# Substitutions in an antibody Fv against a plant metallo-beta-lactamase domain protein

The surface covered by the antibody consisted of a helix bearing exposed hydrophobic side chains, a neighboring strand and the lysine-bearing loop between them. It belonged to a metallo-beta-lactamase domain-containing protein from flowering plants (Mesangiospermae), possibly represented here by just one domain. All structures and binding effects below were computed, and none was tested experimentally.

Target sequence: QVIPLPVWHGQGYRSLGFRFGDICYISDVSDIPDETYKLLEDCQLLILDALRPDRSSSTHFGLPRALEEVRKIKPKRTLFTG

Starting Fv: VH: QVQLQESGPGLVKPSETLSLTCTVSGGSISGLFSAWGWIRQPPGKGLEWIGSIYFAELTIYNPSLKSRVTISVDTSKNQFSLKMNSMTAADTAVYYCARLSDGGPPGEVNLGSEYFDYWGQGTLVTVSS VL: QSALTQPPSVSGAPGQRVAISCTGSSASIGAYTNVHWYQQLPRTAPKLLIYGNSNRPSGVPDRFSGSQSGTSASLVITGLQPEDEADYFCQSLDLSLDALVFGTGTKVTVL

The two are predicted to dock like this:
Amino acid sequence: QVIPLPVWHGQGYRSLGFRFGDICYISDVSDIPDETYKLLEDCQLLILDALRPDRSSSTHFGLPRALEEVRKIKPKRTLFTG
Amino acid sequence: QVQLQESGPGLVKPSETLSLTCTVSGGSISGLFSAWGWIRQPPGKGLEWIGSIYFAELTIYNPSLKSRVTISVDTSKNQFSLKMNSMTAADTAVYYCARLSDGGPPGEVNLGSEYFDYWGQGTLVTVSS
Amino acid sequence: QSALTQPPSVSGAPGQRVAISCTGSSASIGAYTNVHWYQQLPRTAPKLLIYGNSNRPSGVPDRFSGSQSGTSASLVITGLQPEDEADYFCQSLDLSLDALVFGTGTKVTVL
């Protein structure tokens, strides 16, 4: 029961996060397509890669962009990796 | 232990800009996962959140005040600041700075659990008429 | 914008129990959000009293307790003491406003 979460990883490149029930795991992400937010609804734990604490890179989120996404997704808990 | 102290003028003329500074000691305002906020309280009334700053960069404002508020950081002085334009008599209040926490370990964020664990003493700002 | 609703005042004699309600909506209490409580003694800054619905920070007496059910929260003071005379505010995140919101405040009077 793994739901793939389509995301962008740099310009023109796709990557996948994964959802396991109430847990969403997203790594290697630079942007999230609008339609993917539907798959993120009711997330209890979001594990999100945030390699740069002060800004996003062309291939990865930084902490400020990662927090903006957390505020959109509204998970109960978020664990930043990186 | 973290301590916060507000500073700035106690009197502001109508239509002018309030500028306040919060000096943080016993901790760094640019620390990873750091968050800091401004709250105000008109005399004899309740508390209103003005806005917060995360990671010394990302600002989130109360929607009712967003058009006239700016929060910024000076990491070299370990200070964060509030500017509020177009002040009116309704903006007369005690202004507090405070540290925002969610009780979790570094690297974990629970936005629905955020609270203010350390407060400054507050500074009264009066808008003269 | 919406504040959490609290009674304007409650009172009790020393040793008695008082309760302060904090009522919100499904967007502010009862979703993923916790309720926190602050005590404000006269002419002082607010001080964190309860966080995460029911947790007491170090130094807060166990006569203070918090709970949350549905779209409401409650702060209970048992064994009321004269020094508990203060204003009490609840606070949460309103998910629909994306804003931190405080309650309207309750003055506790010790008779």
């Amino acid at each position: 029961q793994v739901i793939p979460l389509p995301v962008w990883h740099g310009q023109g490149y796709r990557s996948l996060g994964f959802r396991f029930g109430d847990i969403c795991y997203i790594s290697d992400v630079s942007d999230i397509p609008d339609e993917t937010y539907k798959l993120l609804e009711d997330c209890q734990l979001l594990i999100l890669d945030a390699l740069r604490p002060d800004r996003s890179s062309s291939t990865h989120f930084g902490l400020p962009r990662a927090l903006e996404e957390v505020r959109k997704i509204k998970p109960k808990r978020t664990l930043f990796t990186g | 232990q973290v301590q916060l102290q507000e500073s700035g003028p106690g009197l502001v003329k109508p239509s002018e800009t309030l500028s306040l500074t919060c000096t943080v000691s016993g901790g760094s305002i640019s620390g990873l996962f750091s968050a800091w906020g401004w709250i105000r309280q008109p005399p004899g009334k309740g508390l209103e959140w003005i806005g917060s700053i995360y990671f010394a960069e990302l600002t989130i404002y109360n929607p009712s005040l967003k058009s006239r508020v700016t929060i910024s950081v000076d990491t070299s002085k370990n200070q964060f600041s509030l500017k509020m334009n177009s002040m009116t008599a309704a903006d007369t209040a005690v202004y507090y700075c405070a540290r925002l926490s969610d009780g979790g370990p570094p690297g974990e964020v629970n936005l629905g659990s955020e609270y203010f664990d350390y407060w400054g003493q507050g500074t009264l700002v009066t808008v003269s008429s | 914008q919406s504040a959490l609703t609290q009674p304007p005042s409650v009172s009790g004699a020393p040793g008695q129990r008082v309760a302060i309600s904090c009522t919100g909506s499904s967007a502010s209490i009862g979703a993923y959000t916790n309720v926190h409580w602050y005590q404000q003694l006269p002419r002082t800054a607010p001080k964190l009293l309860i966080y995460g619905n029911s947790n007491r920070p170090s130094g807060v007496p166990d006569r203070f307790s918090g709970s949350q059910s549905g779209t409401s929260a409650s702060l209970v003071i048992t064994g009321l003491q004269p020094e508990d005379e203060a204003d009490y505010f609840c606070q949460s995140l309103d998910l629909s406003l994306d804003a931190l919101v405080f309650g309207t405040g309750t003055k506790v009077t010790v008779l």

Numbering runs sequentially along each chain, not by an antibody scheme. Antibody residues are marked heavy-chain or light-chain; all others are the target's.

Initially, CDR-H1 and CDR-H2 lay against the target helix around Leu63 and Leu67, while CDR-H3 formed backbone hydrogen bonds with strand residues Thr78 and Phe80. The light chain met Arg71, Lys74 and Lys76. Each variant was made from the reference, the best design so far.

## Heavy-chain L58N and I60R

In CDR-H2, heavy-chain Leu58 packed against target Leu67 and Glu68, and heavy-chain Ile60 against Arg71. Replacing them with asparagine and arginine gave a variant far inferior by the score, with no reliable pose. Losing hydrophobic cover and placing a positive charge beside Arg71 may both have hurt.

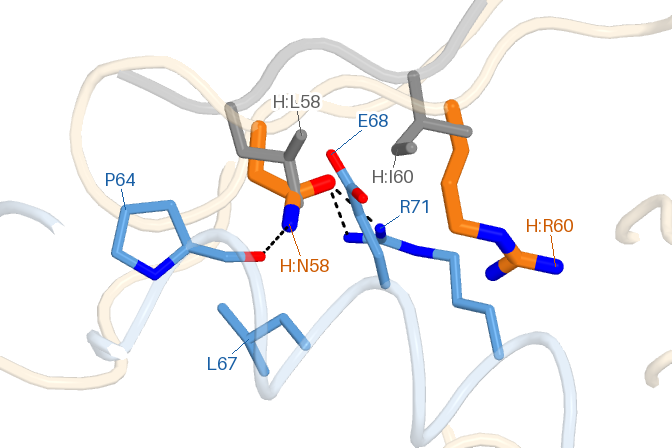
Heavy-chain L58N and I60R near target Leu67, Glu68 and Arg71, with old side chains gray, new ones orange and target residues blue. These views use one predicted model apiece and draw its polar contacts as dashes; some don't hold up in repeat predictions, and the text doesn't count them.

## Heavy-chain L58F and light-chain D98Y

Heavy-chain Leu58, on the target helix, became phenylalanine, and tyrosine replaced light-chain Asp98, a CDR-L3 salt-bridge partner of Arg71. The score judged this pair far inferior. Its placement was uncertain, but tyrosine could not have supplied the lost negative charge.

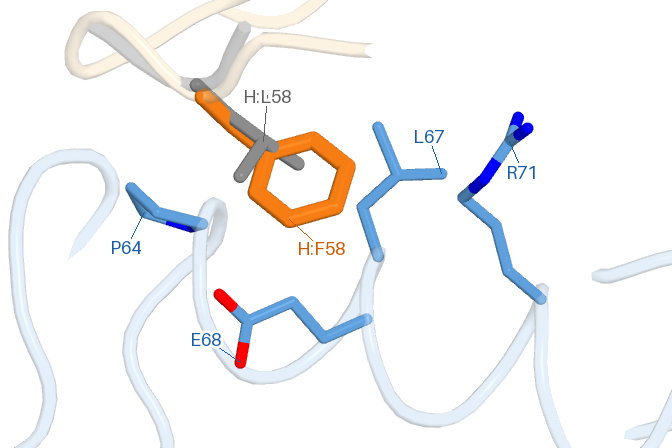
Heavy-chain L58F, overlaid on the reference pose, near target Pro64, Leu67, Glu68 and Arg71.

## Heavy-chain L32R and F55A

Heavy-chain Leu32 in CDR-H1 touched target Leu63, while heavy-chain Phe55 in CDR-H2 covered Leu63, Pro64 and Leu67. With arginine and alanine in their places, the variant was superior by the score and became the reference.

The arginine packed against target Leu51, hydrogen-bonded to its backbone and formed a salt bridge with Asp54. The alanine only grazed Leu67, and other contacts with Leu67 and Val70 disappeared. The new polar interactions may have outweighed that lost packing.

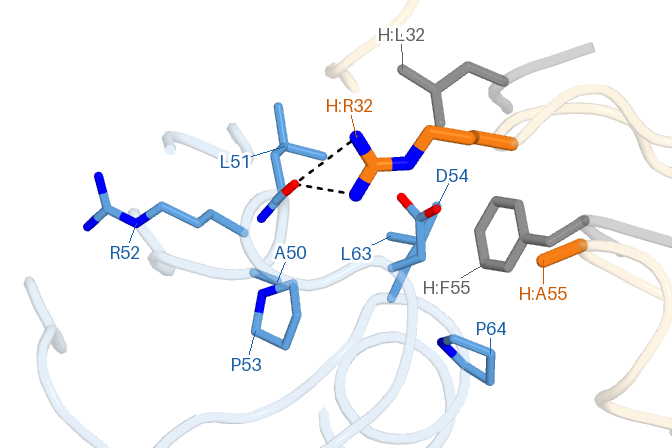
Heavy-chain L32R and F55A with target Leu51, Asp54, Leu63 and Pro64.

## Heavy-chain V109Y and light-chain Y32R

Heavy-chain Val109 in CDR-H3 bonded to the backbone of target Thr78 and touched Phe80. Light-chain Tyr32 in CDR-L1 hydrogen-bonded to Gln44 and packed against it and Lys76. Their respective replacement by tyrosine and arginine proved superior by the score, and both were carried forward.

Heavy-chain Tyr109 kept the valine's contacts, reached Leu67 and Val70, and hydrogen-bonded to Arg71, linking strand and helix. Light-chain Arg32 bonded to the backbones of Asp42, Cys43 and Lys74, as suits a side chain with several hydrogen-bond donors. Either could explain the gain. Elsewhere, heavy-chain Glu114 gained a salt bridge with Arg71, while heavy-chain Arg32 lost its Leu51 and Asp54 contacts.

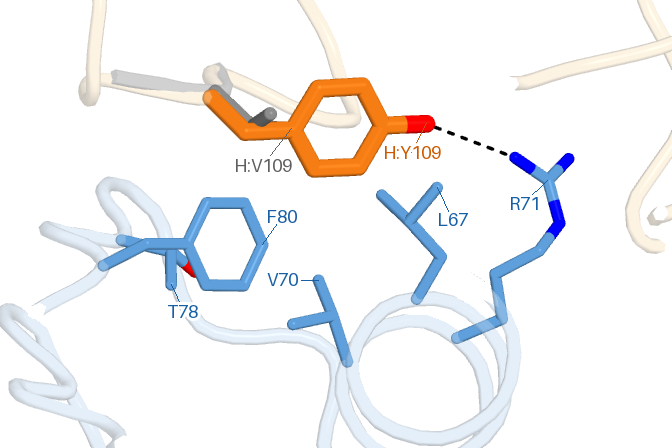
Heavy-chain V109Y among target Leu67, Val70, Arg71, Thr78 and Phe80.

## Heavy-chain L58I and Y109I

Isoleucine replaced both heavy-chain Leu58, against target Leu67 and Glu68, and heavy-chain Tyr109, between helix and strand. The result was far inferior by the score and could not be placed confidently. Isoleucine lacks tyrosine's reach and hydroxyl, and its branching might also have fitted poorly against the helix.

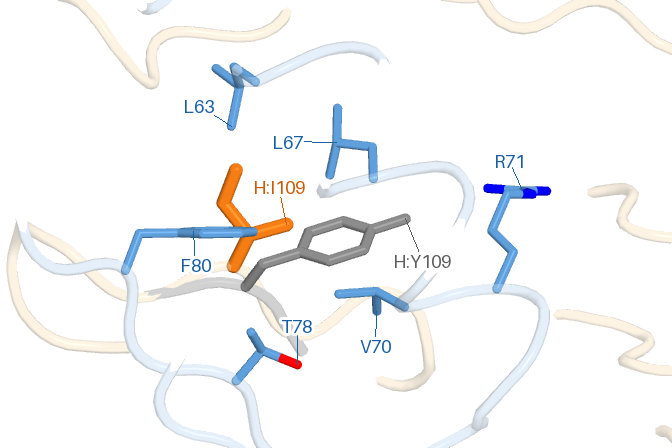
Heavy-chain Y109I near target Leu67, Val70, Arg71 and Phe80.

## Heavy-chain L58F and L111M

Phenylalanine again replaced heavy-chain Leu58 beside target Leu67 and Glu68, while methionine replaced heavy-chain Leu111, which rested on Arg71 and Lys74. Superior by the score, this variant took over as the reference.

The ring extended its packing to Pro64 and Arg71, and the flexible methionine added Val70. Fuller coverage of the helix probably helped, although heavy-chain Tyr54 lost a hydrogen bond to Arg71. In hindsight, light-chain D98Y was the likelier liability in the earlier L58F pairing, though the background also differed.

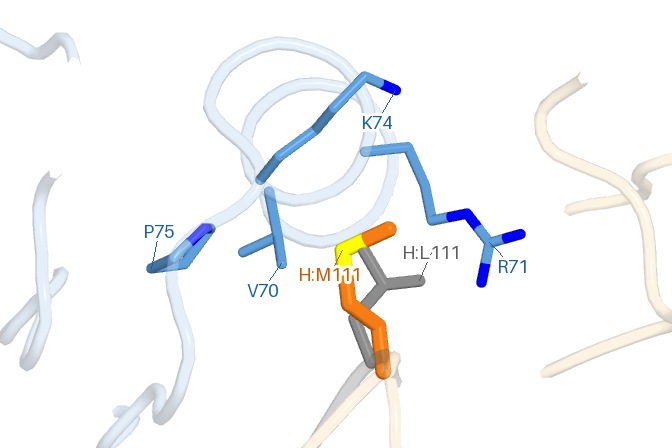
Heavy-chain L111M beside target Val70, Arg71 and Lys74.

## Heavy-chain Y109G and light-chain L95I

Glycine removed the heavy-chain Tyr109 ring from target Leu67, Val70 and Phe80, and isoleucine replaced light-chain Leu95, which only brushed Lys74. By the score, the variant was far inferior, and modeling found no dependable pose. The missing ring was the more plausible cause, given how little the leucine touched.

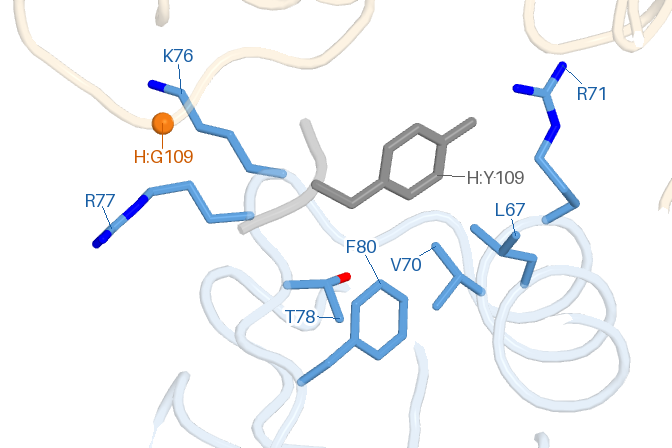
Heavy-chain Y109G, overlaid on the reference pose, near target Leu67, Val70, Arg71 and Phe80.

## Heavy-chain Y109L and light-chain D98L

Heavy-chain Tyr109 hydrogen-bonded to target Arg71, and light-chain Asp98 paired with its charge. Changing both to leucine yielded a far inferior variant by the score. No trustworthy pose emerged, perhaps because Arg71 had lost two polar partners at once.

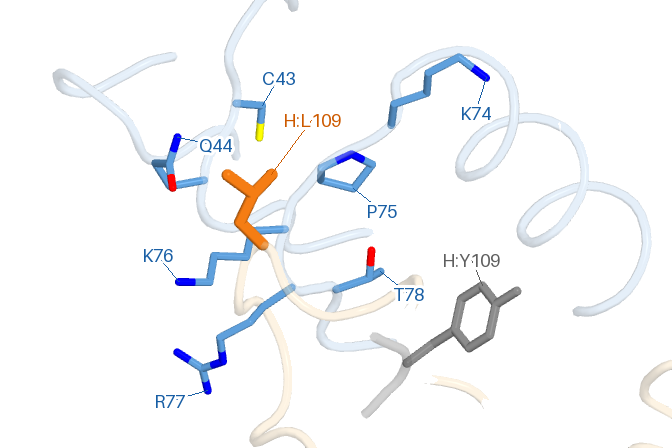
Heavy-chain Y109L, overlaid on the reference pose, with target Lys76, Arg77 and Thr78.

## Heavy-chain A55F and Y109I

Heavy-chain Ala55, now touching target Leu63, reverted to phenylalanine, and the helix-contacting heavy-chain Tyr109 became isoleucine. This combination was far inferior to the reference by the score.

The phenylalanine packed against Leu63 and Leu67. The isoleucine held Thr78 and Phe80 but missed Leu67, Val70 and Arg71, a loss that the restored ring apparently could not offset.

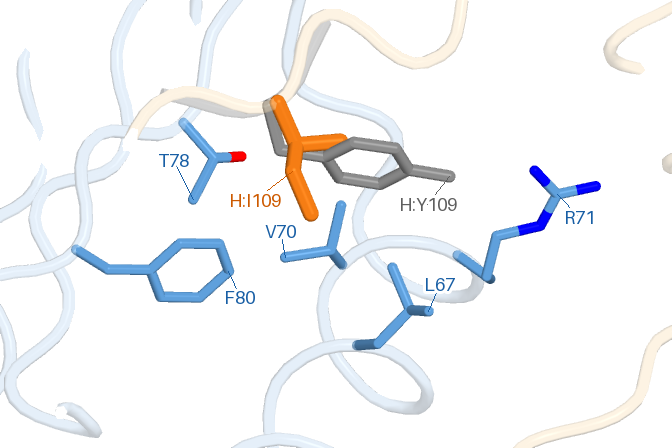
Heavy-chain Y109I with target Leu67, Val70, Arg71, Thr78 and Phe80.

## Heavy-chain M111L and E114D

In CDR-H3, heavy-chain Met111 lay against target Val70, Arg71 and Lys74, and heavy-chain Glu114 formed a salt bridge with Arg71. Substituting leucine and aspartate, though chemically conservative, was far inferior by the score.

Leucine touched the same residues as methionine, whereas aspartate made no stable target contact. One carbon shorter than glutamate, it probably could not reach Arg71.

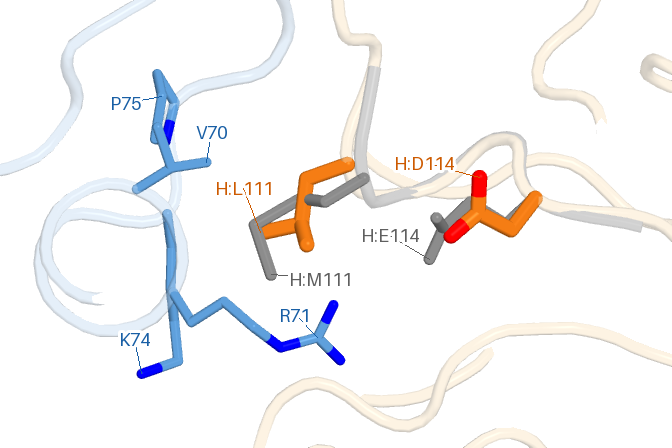
Heavy-chain M111L and E114D near target Val70, Arg71 and Lys74.

## Heavy-chain E114Y and light-chain D98E

Both substitutions altered salt-bridge partners of target Arg71: heavy-chain Glu114 became tyrosine, and light-chain Asp98 became glutamate. The score rated the variant far inferior, and its pose was unresolved. Removing one charge and shifting the other may have disrupted the arrangement around the arginine.

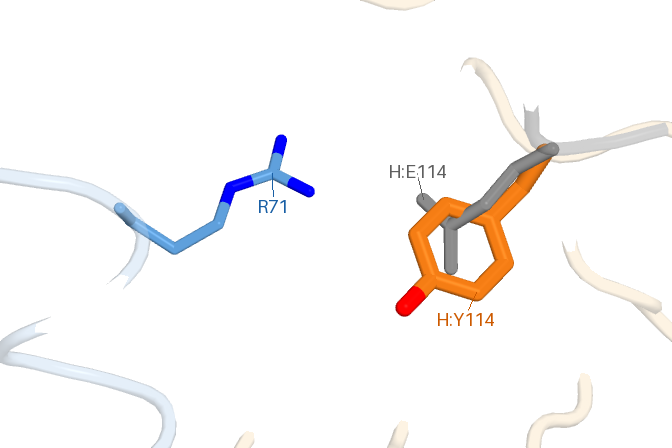
Heavy-chain E114Y, overlaid on the reference pose, beside target Arg71.

## Heavy-chain I60T and Y109I

Threonine replaced heavy-chain Ile60, which packed against target Arg71, and isoleucine replaced heavy-chain Tyr109, which hydrogen-bonded to it. The outcome was far inferior by the score.

Threonine preserved the Arg71 contact, but the new isoleucine again touched only the strand. That pointed toward the missing tyrosine without clearing the threonine.

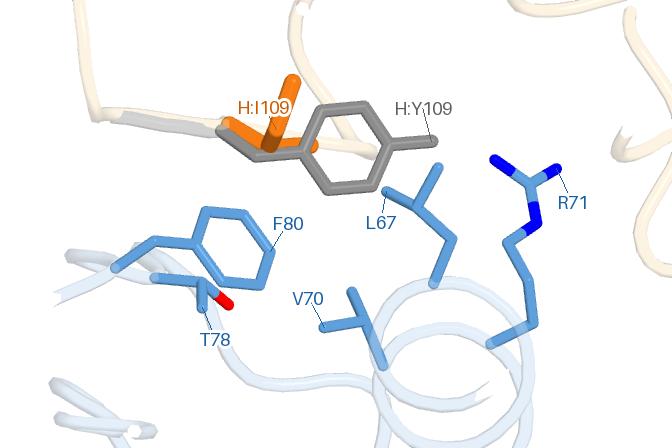
Heavy-chain Y109I amid target Leu67, Val70, Arg71 and Phe80.

## Heavy-chain R32V and Y109G

Heavy-chain Arg32, by now resting on target Leu63, became valine, and glycine replaced heavy-chain Tyr109 between helix and strand. Far inferior by the score, the variant lacked a credible pose. Glycine may have left a cavity and loosened CDR-H3; the valine's contribution remained unknown.

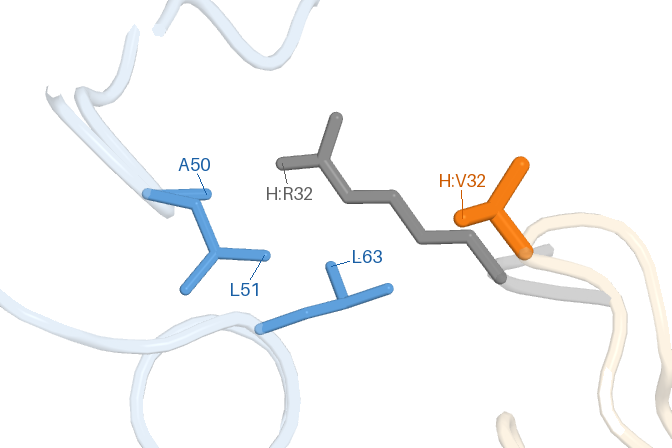
Heavy-chain R32V, overlaid on the reference pose, near target Ala50, Leu51 and Leu63.

## Heavy-chain Y109W and N110H

Tryptophan replaced heavy-chain Tyr109 against target Leu67, Val70 and Phe80, while histidine replaced heavy-chain Asn110 against Arg77. By the score, this pair was far inferior.

Histidine still touched Arg77. Tryptophan kept the packing and backbone bond but lacked the hydrogen bond to Arg71, and CDR-H2 lost contacts with Pro64 and Leu67. Aromatic bulk alone seemed insufficient, and the larger ring may have displaced its neighbors.

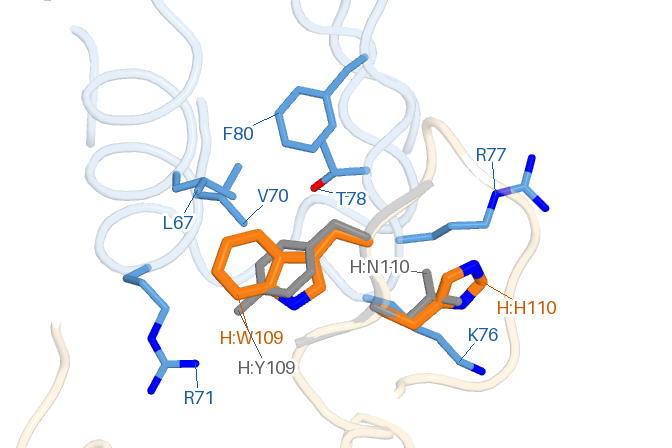
Heavy-chain Y109W and N110H with target Leu67, Arg71, Arg77 and Phe80.

## Heavy-chain F33W and N110E

Heavy-chain Phe33 in CDR-H1 touched target Leu63, and heavy-chain Asn110 touched Arg77. With tryptophan and glutamate, respectively, the variant emerged superior by the score and became the reference.

The broader ring spanned Leu51, Leu63 and Phe80, and the glutamate formed a salt bridge with Lys76. Hydrophobic burial and charge pairing may both have contributed. Heavy-chain Tyr54 regained its Arg71 hydrogen bond, while heavy-chain Met111 lost Val70.

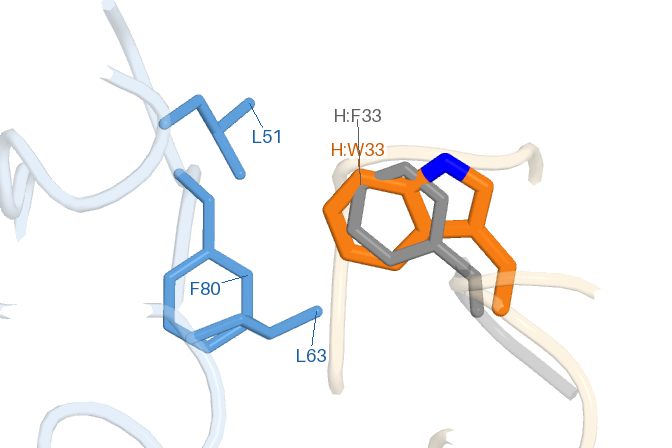
Heavy-chain F33W against target Leu51, Leu63 and Phe80.

## Heavy-chain I60L and Y109L

Leucine replaced heavy-chain Ile60, against target Arg71, and heavy-chain Tyr109, which joined helix to strand. The score found this variant far inferior.

Heavy-chain Leu60 had no persistent contact, and heavy-chain Leu109 only skimmed Thr78 and Phe80. Light-chain hydrogen bonds to Asp42 and Lys76 also vanished, suggesting that the wider interface had loosened.

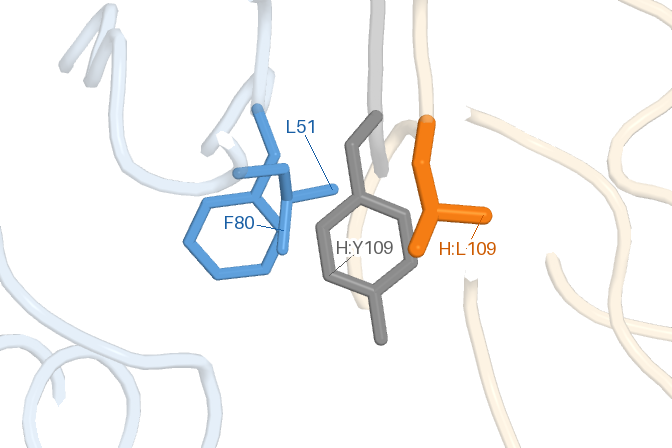
Heavy-chain Y109L near target Leu51 and Phe80, with the reference antibody overlaid on the variant's pose.

## The resulting design

The best design carried heavy-chain L32R, F33W, F55A, L58F, V109Y, N110E and L111M, plus light-chain Y32R. It was far superior to the starting Fv by the score, with a confidently predicted interface.

Final Fv: VH: QVQLQESGPGLVKPSETLSLTCTVSGGSISGRWSAWGWIRQPPGKGLEWIGSIYAAEFTIYNPSLKSRVTISVDTSKNQFSLKMNSMTAADTAVYYCARLSDGGPPGEYEMGSEYFDYWGQGTLVTVSS VL: QSALTQPPSVSGAPGQRVAISCTGSSASIGARTNVHWYQQLPRTAPKLLIYGNSNRPSGVPDRFSGSQSGTSASLVITGLQPEDEADYFCQSLDLSLDALVFGTGTKVTVL

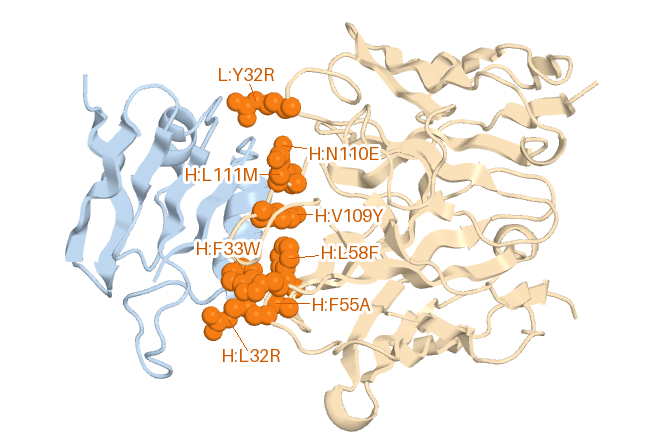
The final complex, with the target pale blue, the antibody pale orange and side chains differing from the start as orange spheres.

## What the predictions favored on this target

Because substitutions came in pairs, individual preferences remained inferences. The predictions favored tyrosine at heavy-chain 109, packing against target Leu67, Val70 and Phe80 while hydrogen-bonding to Arg71, with CDR-H3 backbone bonds holding the strand. They also favored tryptophan at heavy-chain 33 over Leu51, Leu63 and Phe80, and phenylalanine at heavy-chain 58 along the helix. Alanine sufficed at heavy-chain 55.

Target Arg71 was the polar hub, paired with heavy-chain Glu114 and light-chain Asp98 and flanked by hydrophobic heavy-chain Ile60 and Met111. Heavy-chain Glu108 and Glu110 matched Arg77 and Lys76. Arginine suited position 32 of both chains, packing against Leu51 and Leu63 from the heavy chain and donating hydrogen bonds to the backbone around Asp42 from the light chain.

The predictions argued against replacing heavy-chain Tyr109 with glycine, aliphatic residues or tryptophan, against placing positive charge beside Arg71, and against removing or resizing that arginine's acidic partners.